The binder covered a mostly helical surface of arylformamidase from Actinomycetes, where helices from near the target's N-terminus and from later in its chain lay beside an exposed strand. The 78-residue minibinder met it with two helices and the loop and short strand between them.

Target sequence: MNRATTQRTWENDRVLLDQAYSPGLYVPDLAYHLDEYAARSALARRTLRWEEISYGPSYAEALHFFPAVAGSTSAARSSAVHASRAPYSAHRGAPLMIFIHGGYWRDPSRWESSFAAADFVRAGAAFAALGYGPAPEFRLDDIVAQVRRGVLWLYRHATELGVDPGQIFLAGASAGAQLAAMCLVDHWLPITLRVRDVIRGACLVSGVYELETLRHSYLGEAFGLSAAEAARNSPLRHVFRAANRAPRAHQPGAGLPPLVLASGERETAAFAAQHGWYEAALRQAGAHVTSLVAAARHHFDLPLGLGDPATPLGRATLAQLRVGPGPELRSGPELRSGPELGPGPNQRSAGVMRRR

Starting binder sequence: DDDDDDDDDEKEDEFYDELVKFFHKQLFKFLEALAKNNEDFLVTYRDFYKNAESDRKEISKLYNKYLDDLDDDDDDDD

Co-folded model of the target and the binder:
Amino acid sequence: MNRATTQRTWENDRVLLDQAYSPGLYVPDLAYHLDEYAARSALARRTLRWEEISYGPSYAEALHFFPAVAGSTSAARSSAVHASRAPYSAHRGAPLMIFIHGGYWRDPSRWESSFAAADFVRAGAAFAALGYGPAPEFRLDDIVAQVRRGVLWLYRHATELGVDPGQIFLAGASAGAQLAAMCLVDHWLPITLRVRDVIRGACLVSGVYELETLRHSYLGEAFGLSAAEAARNSPLRHVFRAANRAPRAHQPGAGLPPLVLASGERETAAFAAQHGWYEAALRQAGAHVTSLVAAARHHFDLPLGLGDPATPLGRATLAQLRVGPGPELRSGPELRSGPELGPGPNQRSAGVMRRR
Amino acid sequence: DDDDDDDDDEKEDEFYDELVKFFHKQLFKFLEALAKNNEDFLVTYRDFYKNAESDRKEISKLYNKYLDDLDDDDDDDD
């Protein structure tokens, strides 16, 4: 029995966990960043084609879909060479990026979750901001089931939406990364489908993947989160269980699609730990993982770069979709992502410089 | 009925319990150091990640023990 574990209970450590799971208290001008999510999402709705789609039976099971922009139909109007010269992607449909918002499963909503839509549409992809029912009105089990229904719905209707069903990608931020990860694990799909048939790749940003430490924070109390519900909804706990449904136990994660795990350089300890834990588990299980720590980004400004080719996160997601600046993009780990995560200058000293 | 593999489920649960114990220990070691030094909880990933290779080795050790326990269980079944 570990004496340190016996002497420290979760209740004694509650204050530290509350702080570590409250990243909004430690960023300058949190309201500015939250307003950017909403403003960019509203701008996308004013400037792009979009529709709201109901994907399930509850009122909260809705998504905002932004179709890819088809090439000019002037080739179709001239018709003489359209079929022979159409981009090959036009015959199969466009890639789709599905984004799943965080906010500890409570807020915001699909309405503030299309801030990256313009970037993906500009890159030739479709985009979906997936909504779900908020906690605590819906339990975490229910929310995971809703998100899974939304992903499967988009897969099944992909052709009607101009989407290639073989080119669907997930992204999620914070609690939404946990929801995206739950779509990658546990056998929830119809028996004829594997995760790789439905999800070609995923990008998980500043997420939580093992919920036991979170359960012992004020959030676990607020949601009435039991140990069993936390365990079932910890994607980290499912990484090794996939072996019962996939090729054998030596590499249970080999059935997972390629993953990008991203965090800001300036995350609180809990989110930094979650990234490291999940990366380690995925790599032990044999999954293909690209780990990215974005310089000078924090929990709330990192996701704003999703799909933006000027940011490392945006380049990583665009490379997954193969809609980046050109064929010279490499999909594997960037030269900076793996080795640069080791020891380096003391960031607290650098961070104290307080640029503004 | 789906509990016919209770021994395998128990071993899997034990593996994850040990993994969570390890995670708890590592997180609180770091949080206590930050609190003692009155440091901002906005922590660079680089500082936390200094132990990433050690963490991977411990996870690998726990996982290999779990795999060994499964093989013993499979050897008991004809």

All structures and effects on binding were computed predictions, and none was measured. Each candidate was made by changing binder residues in the best design so far and was compared with that design.

Candidate 1 was L42A+Y45F. Leu42, on the strand, touched the target's Tyr26 and Arg266, and Tyr45, in helix 2, touched its Val293. Predicted binding with the pair held, and neither change was kept. Ala42 retained only Tyr26, while Phe45 added the target's Ser263, Ala272 and His275, so loss and gain may have cancelled.

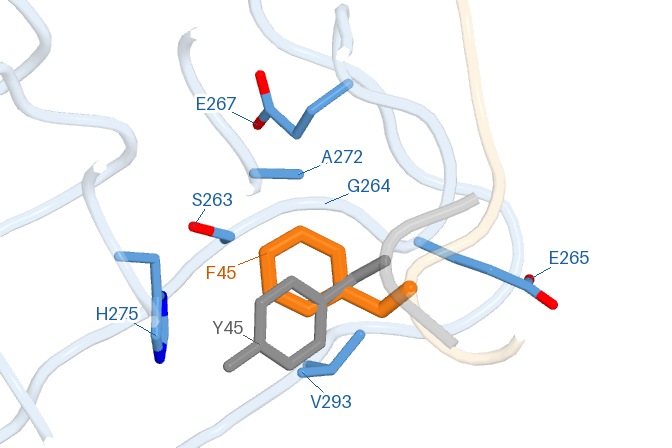
Y45F, with the old side chain gray, the new one orange, and target residues including Ala272, His275 and Val293 blue. Each close-up shows one of several predicted models, with close polar atoms joined by dashes; the description keeps to bonds found in a majority of the models.

Candidate 2 was D40M+R46K. Asp40, in the loop, rested on the target's Tyr26, while Arg46 in helix 2 had no lasting partner. As I read the prediction, this was a non-event for binding, and it was dropped. Met40 only grazed Tyr26 and Lys46 found no stable contact, suggesting that neither side chain mattered much.

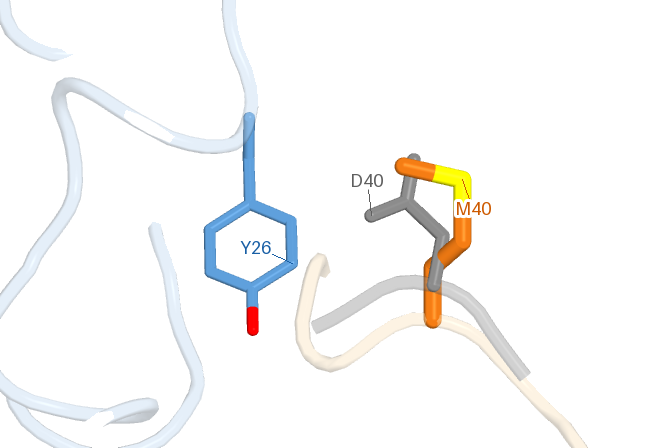
D40M beside the target's Tyr26.

Candidate 3 was Y16F+F41I. Tyr16, in helix 1, lay against the target's Arg237, Phe240 and Arg241 and hydrogen-bonded to the backbone there. The loop's Phe41 covered the target's Leu16, Gln19, Ala20 and Tyr26. The pair could be thought of as neutral for modelled binding and was not kept. Phe16, lacking a hydroxyl, lost the hydrogen bonds, and Ile41 reached only Gln19 and Tyr26. The contacts did not explain why this cost so little.

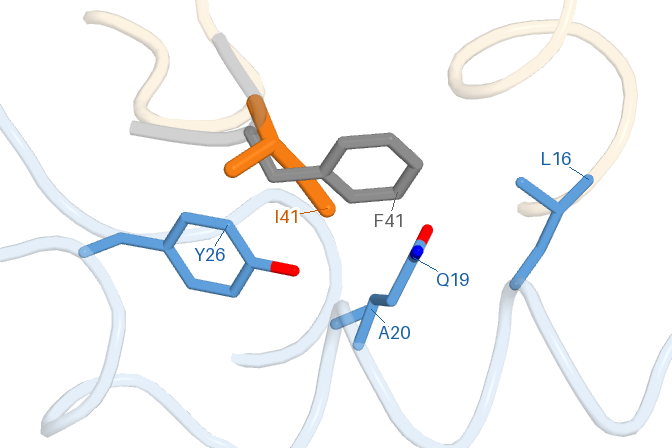
F41I with the target's Leu16, Gln19, Ala20 and Tyr26.

Candidate 4, F30Y+F41M, changed the same loop residue along with Phe30, which touched the target's Ala269 from helix 1. Adding these was expected to make binding no different, so the starting design stayed. Met41 traded the target's Leu16 for Thr268 and formed a backbone hydrogen bond with Ala269. Tyr30 hardly reached Ala269, perhaps offsetting that bond.

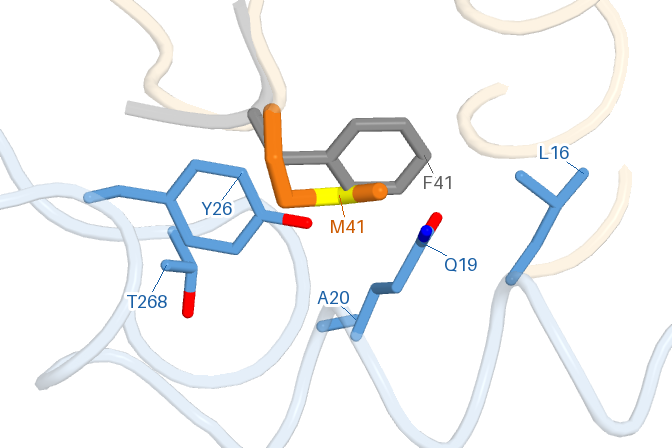
F41M near the target's Gln19, Ala20, Tyr26 and Thr268.

Candidate 5 was L31K+Y45H. Leu31, in helix 1, sat on the target's Leu16 and Ala20, and Tyr45 on its Val293. Computed binding worsened, and the pair was discarded. Lys31 formed a salt bridge with the target's Asp13 but left Ala20, while His45 moved from Val293 to Glu267 and Ala272. Giving up hydrophobic contact at either site could have been responsible.

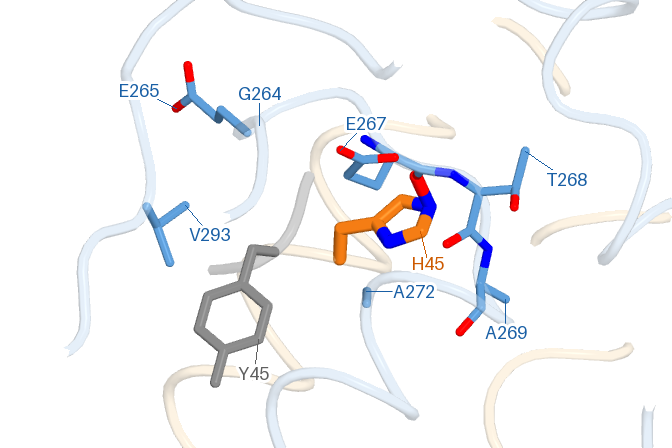
Y45H among the target's Glu267, Ala272 and Val293.

Candidate 6 was L27I+L42Y. Leu27, in helix 1, met the target's Thr213 and Trp277, and Leu42 its Tyr26 and Arg266. To my eye this was a large loss for predicted binding, and it went no further. Ile27 kept its partners and added the target's Trp10, but Tyr42 only brushed Glu265. The binder's Leu31 and Phe41 also lost Ala20 and Leu16, respectively. The bulky ring may have fitted poorly, though the branching of Ile27 could also have disturbed the helix.

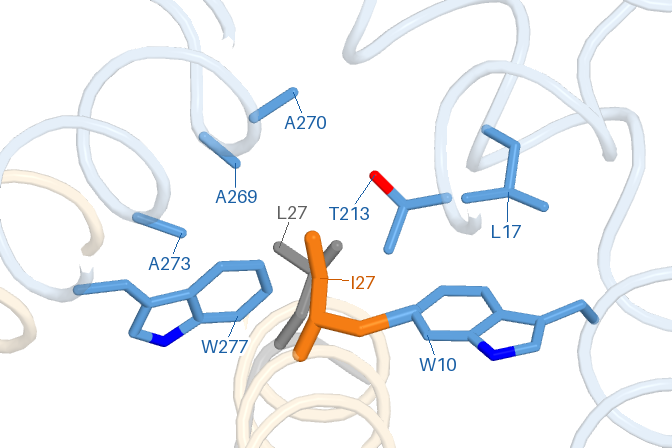
L27I with the target's Trp10, Thr213 and Trp277.

Candidate 7 was T44F+Y63T. The strand's Thr44 skimmed the target's Glu265, and Tyr63, in helix 2, lay on its Phe240, Pro252 and Gln284. This amounted to a severe downgrade to modelled binding and was rejected. The binder could not be placed reliably, leaving its new contacts unknown. Crowding at position 44 or loss of the ring at 63 were possible causes.

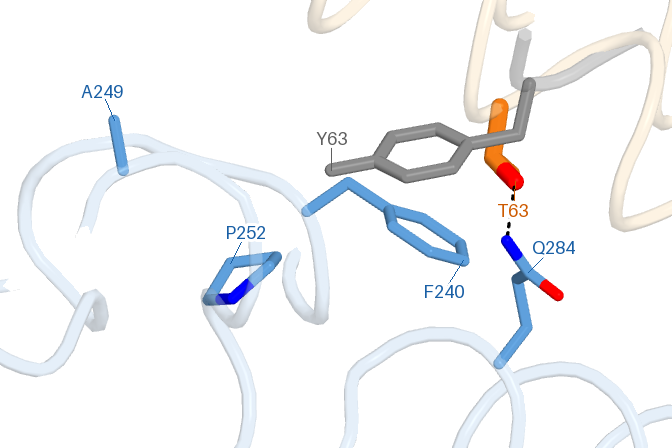
Y63T with the target's Phe240, Pro252 and Gln284.

Candidate 8 was F41P+F48Y. Phe41 spanned the target's Leu16, Gln19, Ala20 and Tyr26, and Phe48, in helix 2, touched its Ala272. Adding the pair was predicted to make binding tighter, and this became the best design so far. Pro41 exchanged Leu16 for Thr268 and made a backbone hydrogen bond with the target's Ala269, while Tyr48 extended to Ala273. Met41 had made the same contacts without a gain, so proline's stiffening of the loop or the reach of Tyr48 may have made the difference.

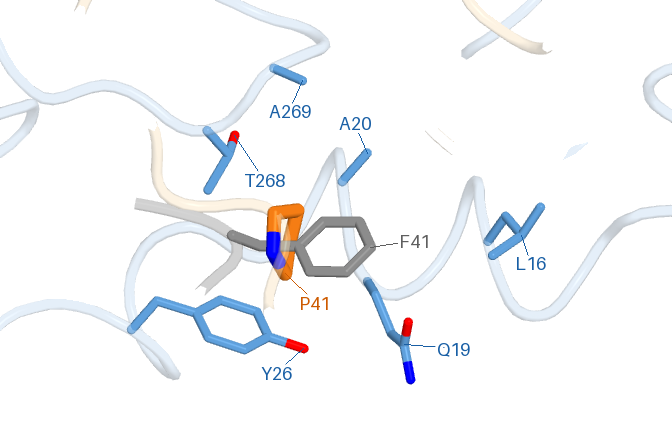
F41P near the target's Gln19, Tyr26, Thr268 and Ala269.

Candidate 9 was L42S+D55M. Leu42 now touched the target's Tyr26, Arg266, Glu267 and Thr268, while Asp55, in helix 2, scarcely reached its Trp277. Predicted binding with these changes worsened, and both were dropped. Met55 settled on the target's Gly276, Trp277 and Ala280, but Ser42 kept only Tyr26, and the binder's Val43 lost its backbone hydrogen bond to Glu267. Looser strand pairing probably outweighed the new packing.

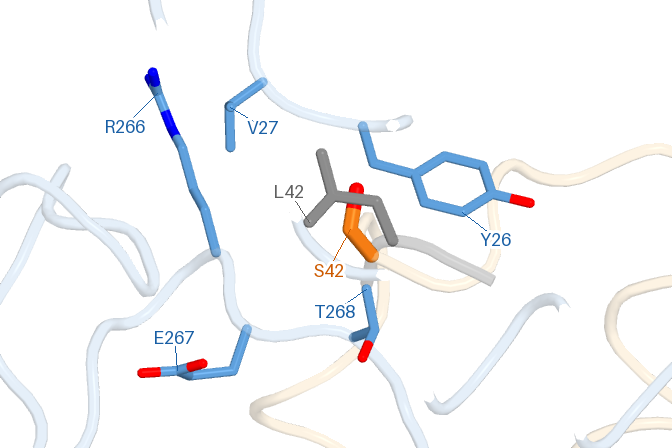
L42S with the target's Tyr26, Val27, Arg266, Glu267 and Thr268.

Candidate 10 was E32K+Y63F. Glu32, in helix 1, formed a salt bridge with the target's Arg8, and Tyr63 touched its Phe240, Pro252 and Gln284. The way I saw it, this was a gain for computed binding, and it became the best design so far. Lys32 paired with the target's Asp13, Phe63 retained Phe240 and Gln284, and the binder's His24 gained a hydrogen bond to the target's Glu210. The binder's Arg56 also no longer sat near the target's Arg283. Better charge matching may have helped, but neither change was tested alone.

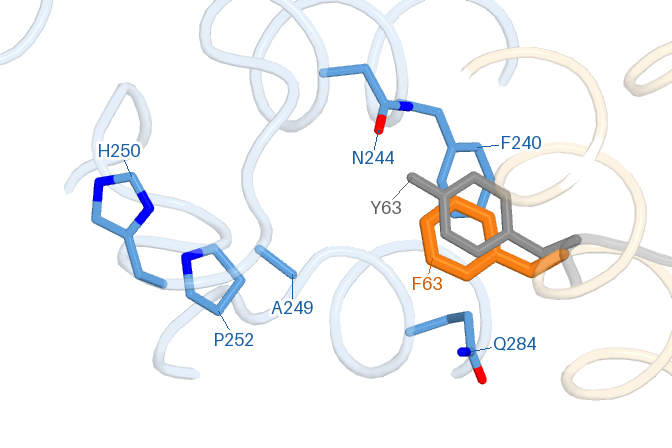
Y63F beside the target's Phe240, Pro252 and Gln284.

Candidate 11 was F23Q+L42S. Phe23, in helix 1, leaned on the target's Leu236 and Trp277, and Leu42 on its Tyr26, Arg266 and Glu267. The pair counted as neutral for predicted binding and was not kept. Gln23 lost Leu236, but Ser42 made a backbone hydrogen bond with Arg266, and the binder's Gln26 bonded to Trp277. These polar contacts may have made up for the lost packing.

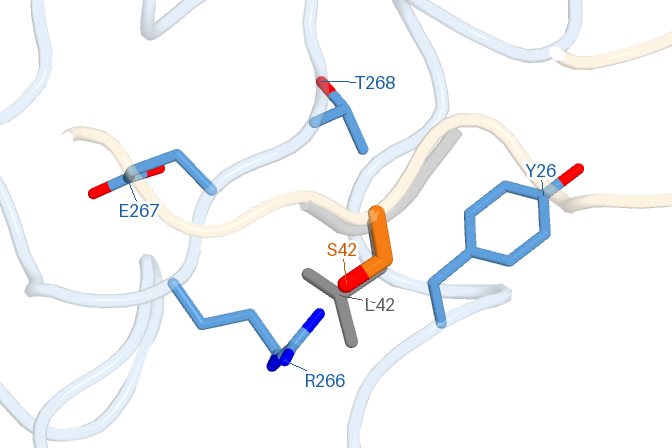
L42S beside the target's Tyr26, Arg266, Glu267 and Thr268.

Candidate 12 was L31I+Y49F. Leu31 touched the target's Leu16 and Ala20. Tyr49, in helix 2, lay over the target's Ala272, Ala273 and Gly276 and hydrogen-bonded to that helix's backbone. Adding the pair was expected to weaken binding, and it was set aside. Ile31 swapped Ala20 for Leu17, and Phe49 had no lasting contact. The hydroxyl had probably anchored the ring, although the shift at position 31 could have contributed.

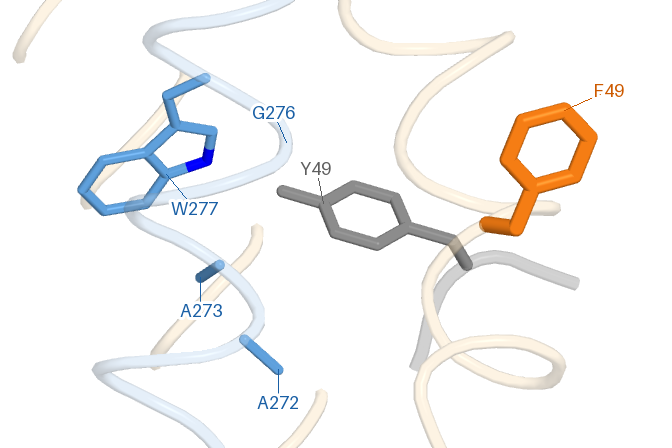
Y49F with the target's Ala272, Ala273, Gly276 and Trp277.

Candidate 13 was L42S+T44G. Both strand residues touched the target's Arg266, and Leu42 also met Tyr26 and Glu267. Modelled binding declined, and neither change was kept. Ser42 and Gly44 made only glancing contacts, and the binder's Pro41 lost the target's Thr268. Two small residues, one a flexible glycine, may have left the strand poorly supported.

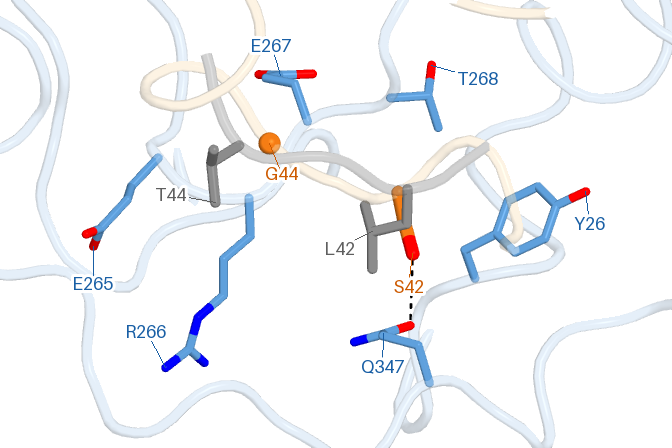
L42S+T44G near the target's Tyr26, Glu265, Arg266 and Glu267.

Candidate 14 was F28L+L42S. Phe28, in helix 1, contacted the target's Trp10, Asp13 and Leu17, and Leu42 its Tyr26, Arg266 and Glu267. I took this as a non-event for predicted binding, and it was not adopted. Leu28 lost Trp10, while Ser42 kept Tyr26 and made the backbone hydrogen bond with Arg266. That bond appeared in both neutral L42S candidates and neither weaker one, so it may have compensated for the missing leucine.

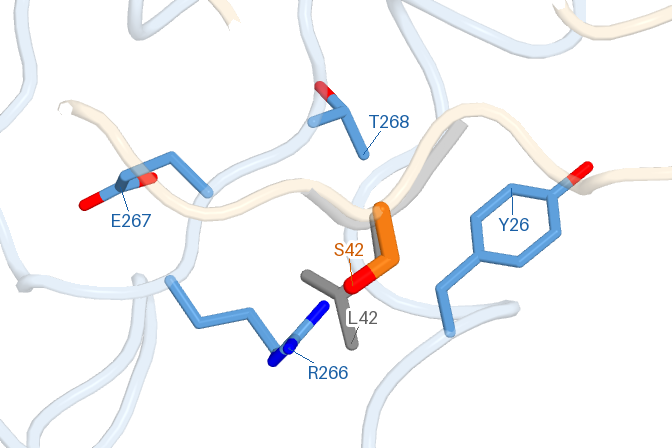
L42S among the target's Tyr26, Arg266, Glu267 and Thr268.

The best design overall was candidate 10, which carried E32K+F41P+F48Y+Y63F. Its predicted binding was far better than the starting design's, and its interface was modelled with confidence.

Final binder sequence: DDDDDDDDDEKEDEFYDELVKFFHKQLFKFLKALAKNNEDPLVTYRDYYKNAESDRKEISKLFNKYLDDLDDDDDDDD

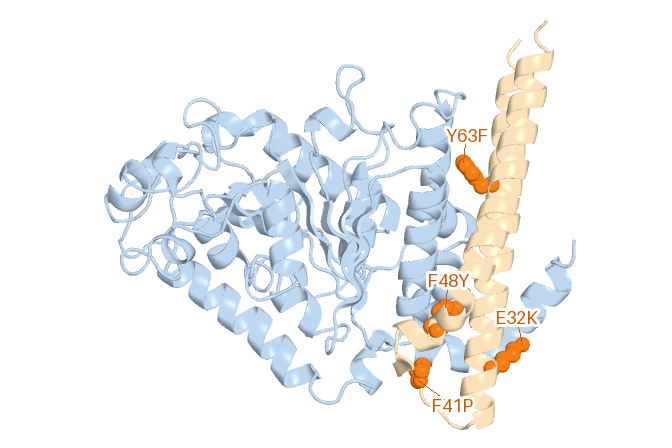
The whole final complex, with the target pale blue, the binder pale orange, and side chains that differ from the start as orange spheres.

The predictions favored a binder whose first helix laid hydrophobic residues on the target: Leu27 on Thr213 and Trp277, and Leu31 on Leu16 and Ala20, with a positive Lys32 facing Asp13. They favored backbone pairing from the binder's Pro41, Val43 and Tyr45 to the target's Ala269, Glu267 and Glu265. In helix 2 they favored tyrosines at 48 and 49 over the target's small Ala272 and Ala273, and an aromatic ring at 63 against Phe240.

Binder positions 16, 23, 28, 30, 40 and 46 tolerated the changes tried. Because changes came in pairs, the cautions remained tentative: the predictions argued against replacing Leu31, putting bulky rings at 42 or 44, shrinking both of those residues together, or removing the hydroxyl at 49 or the ring at 63.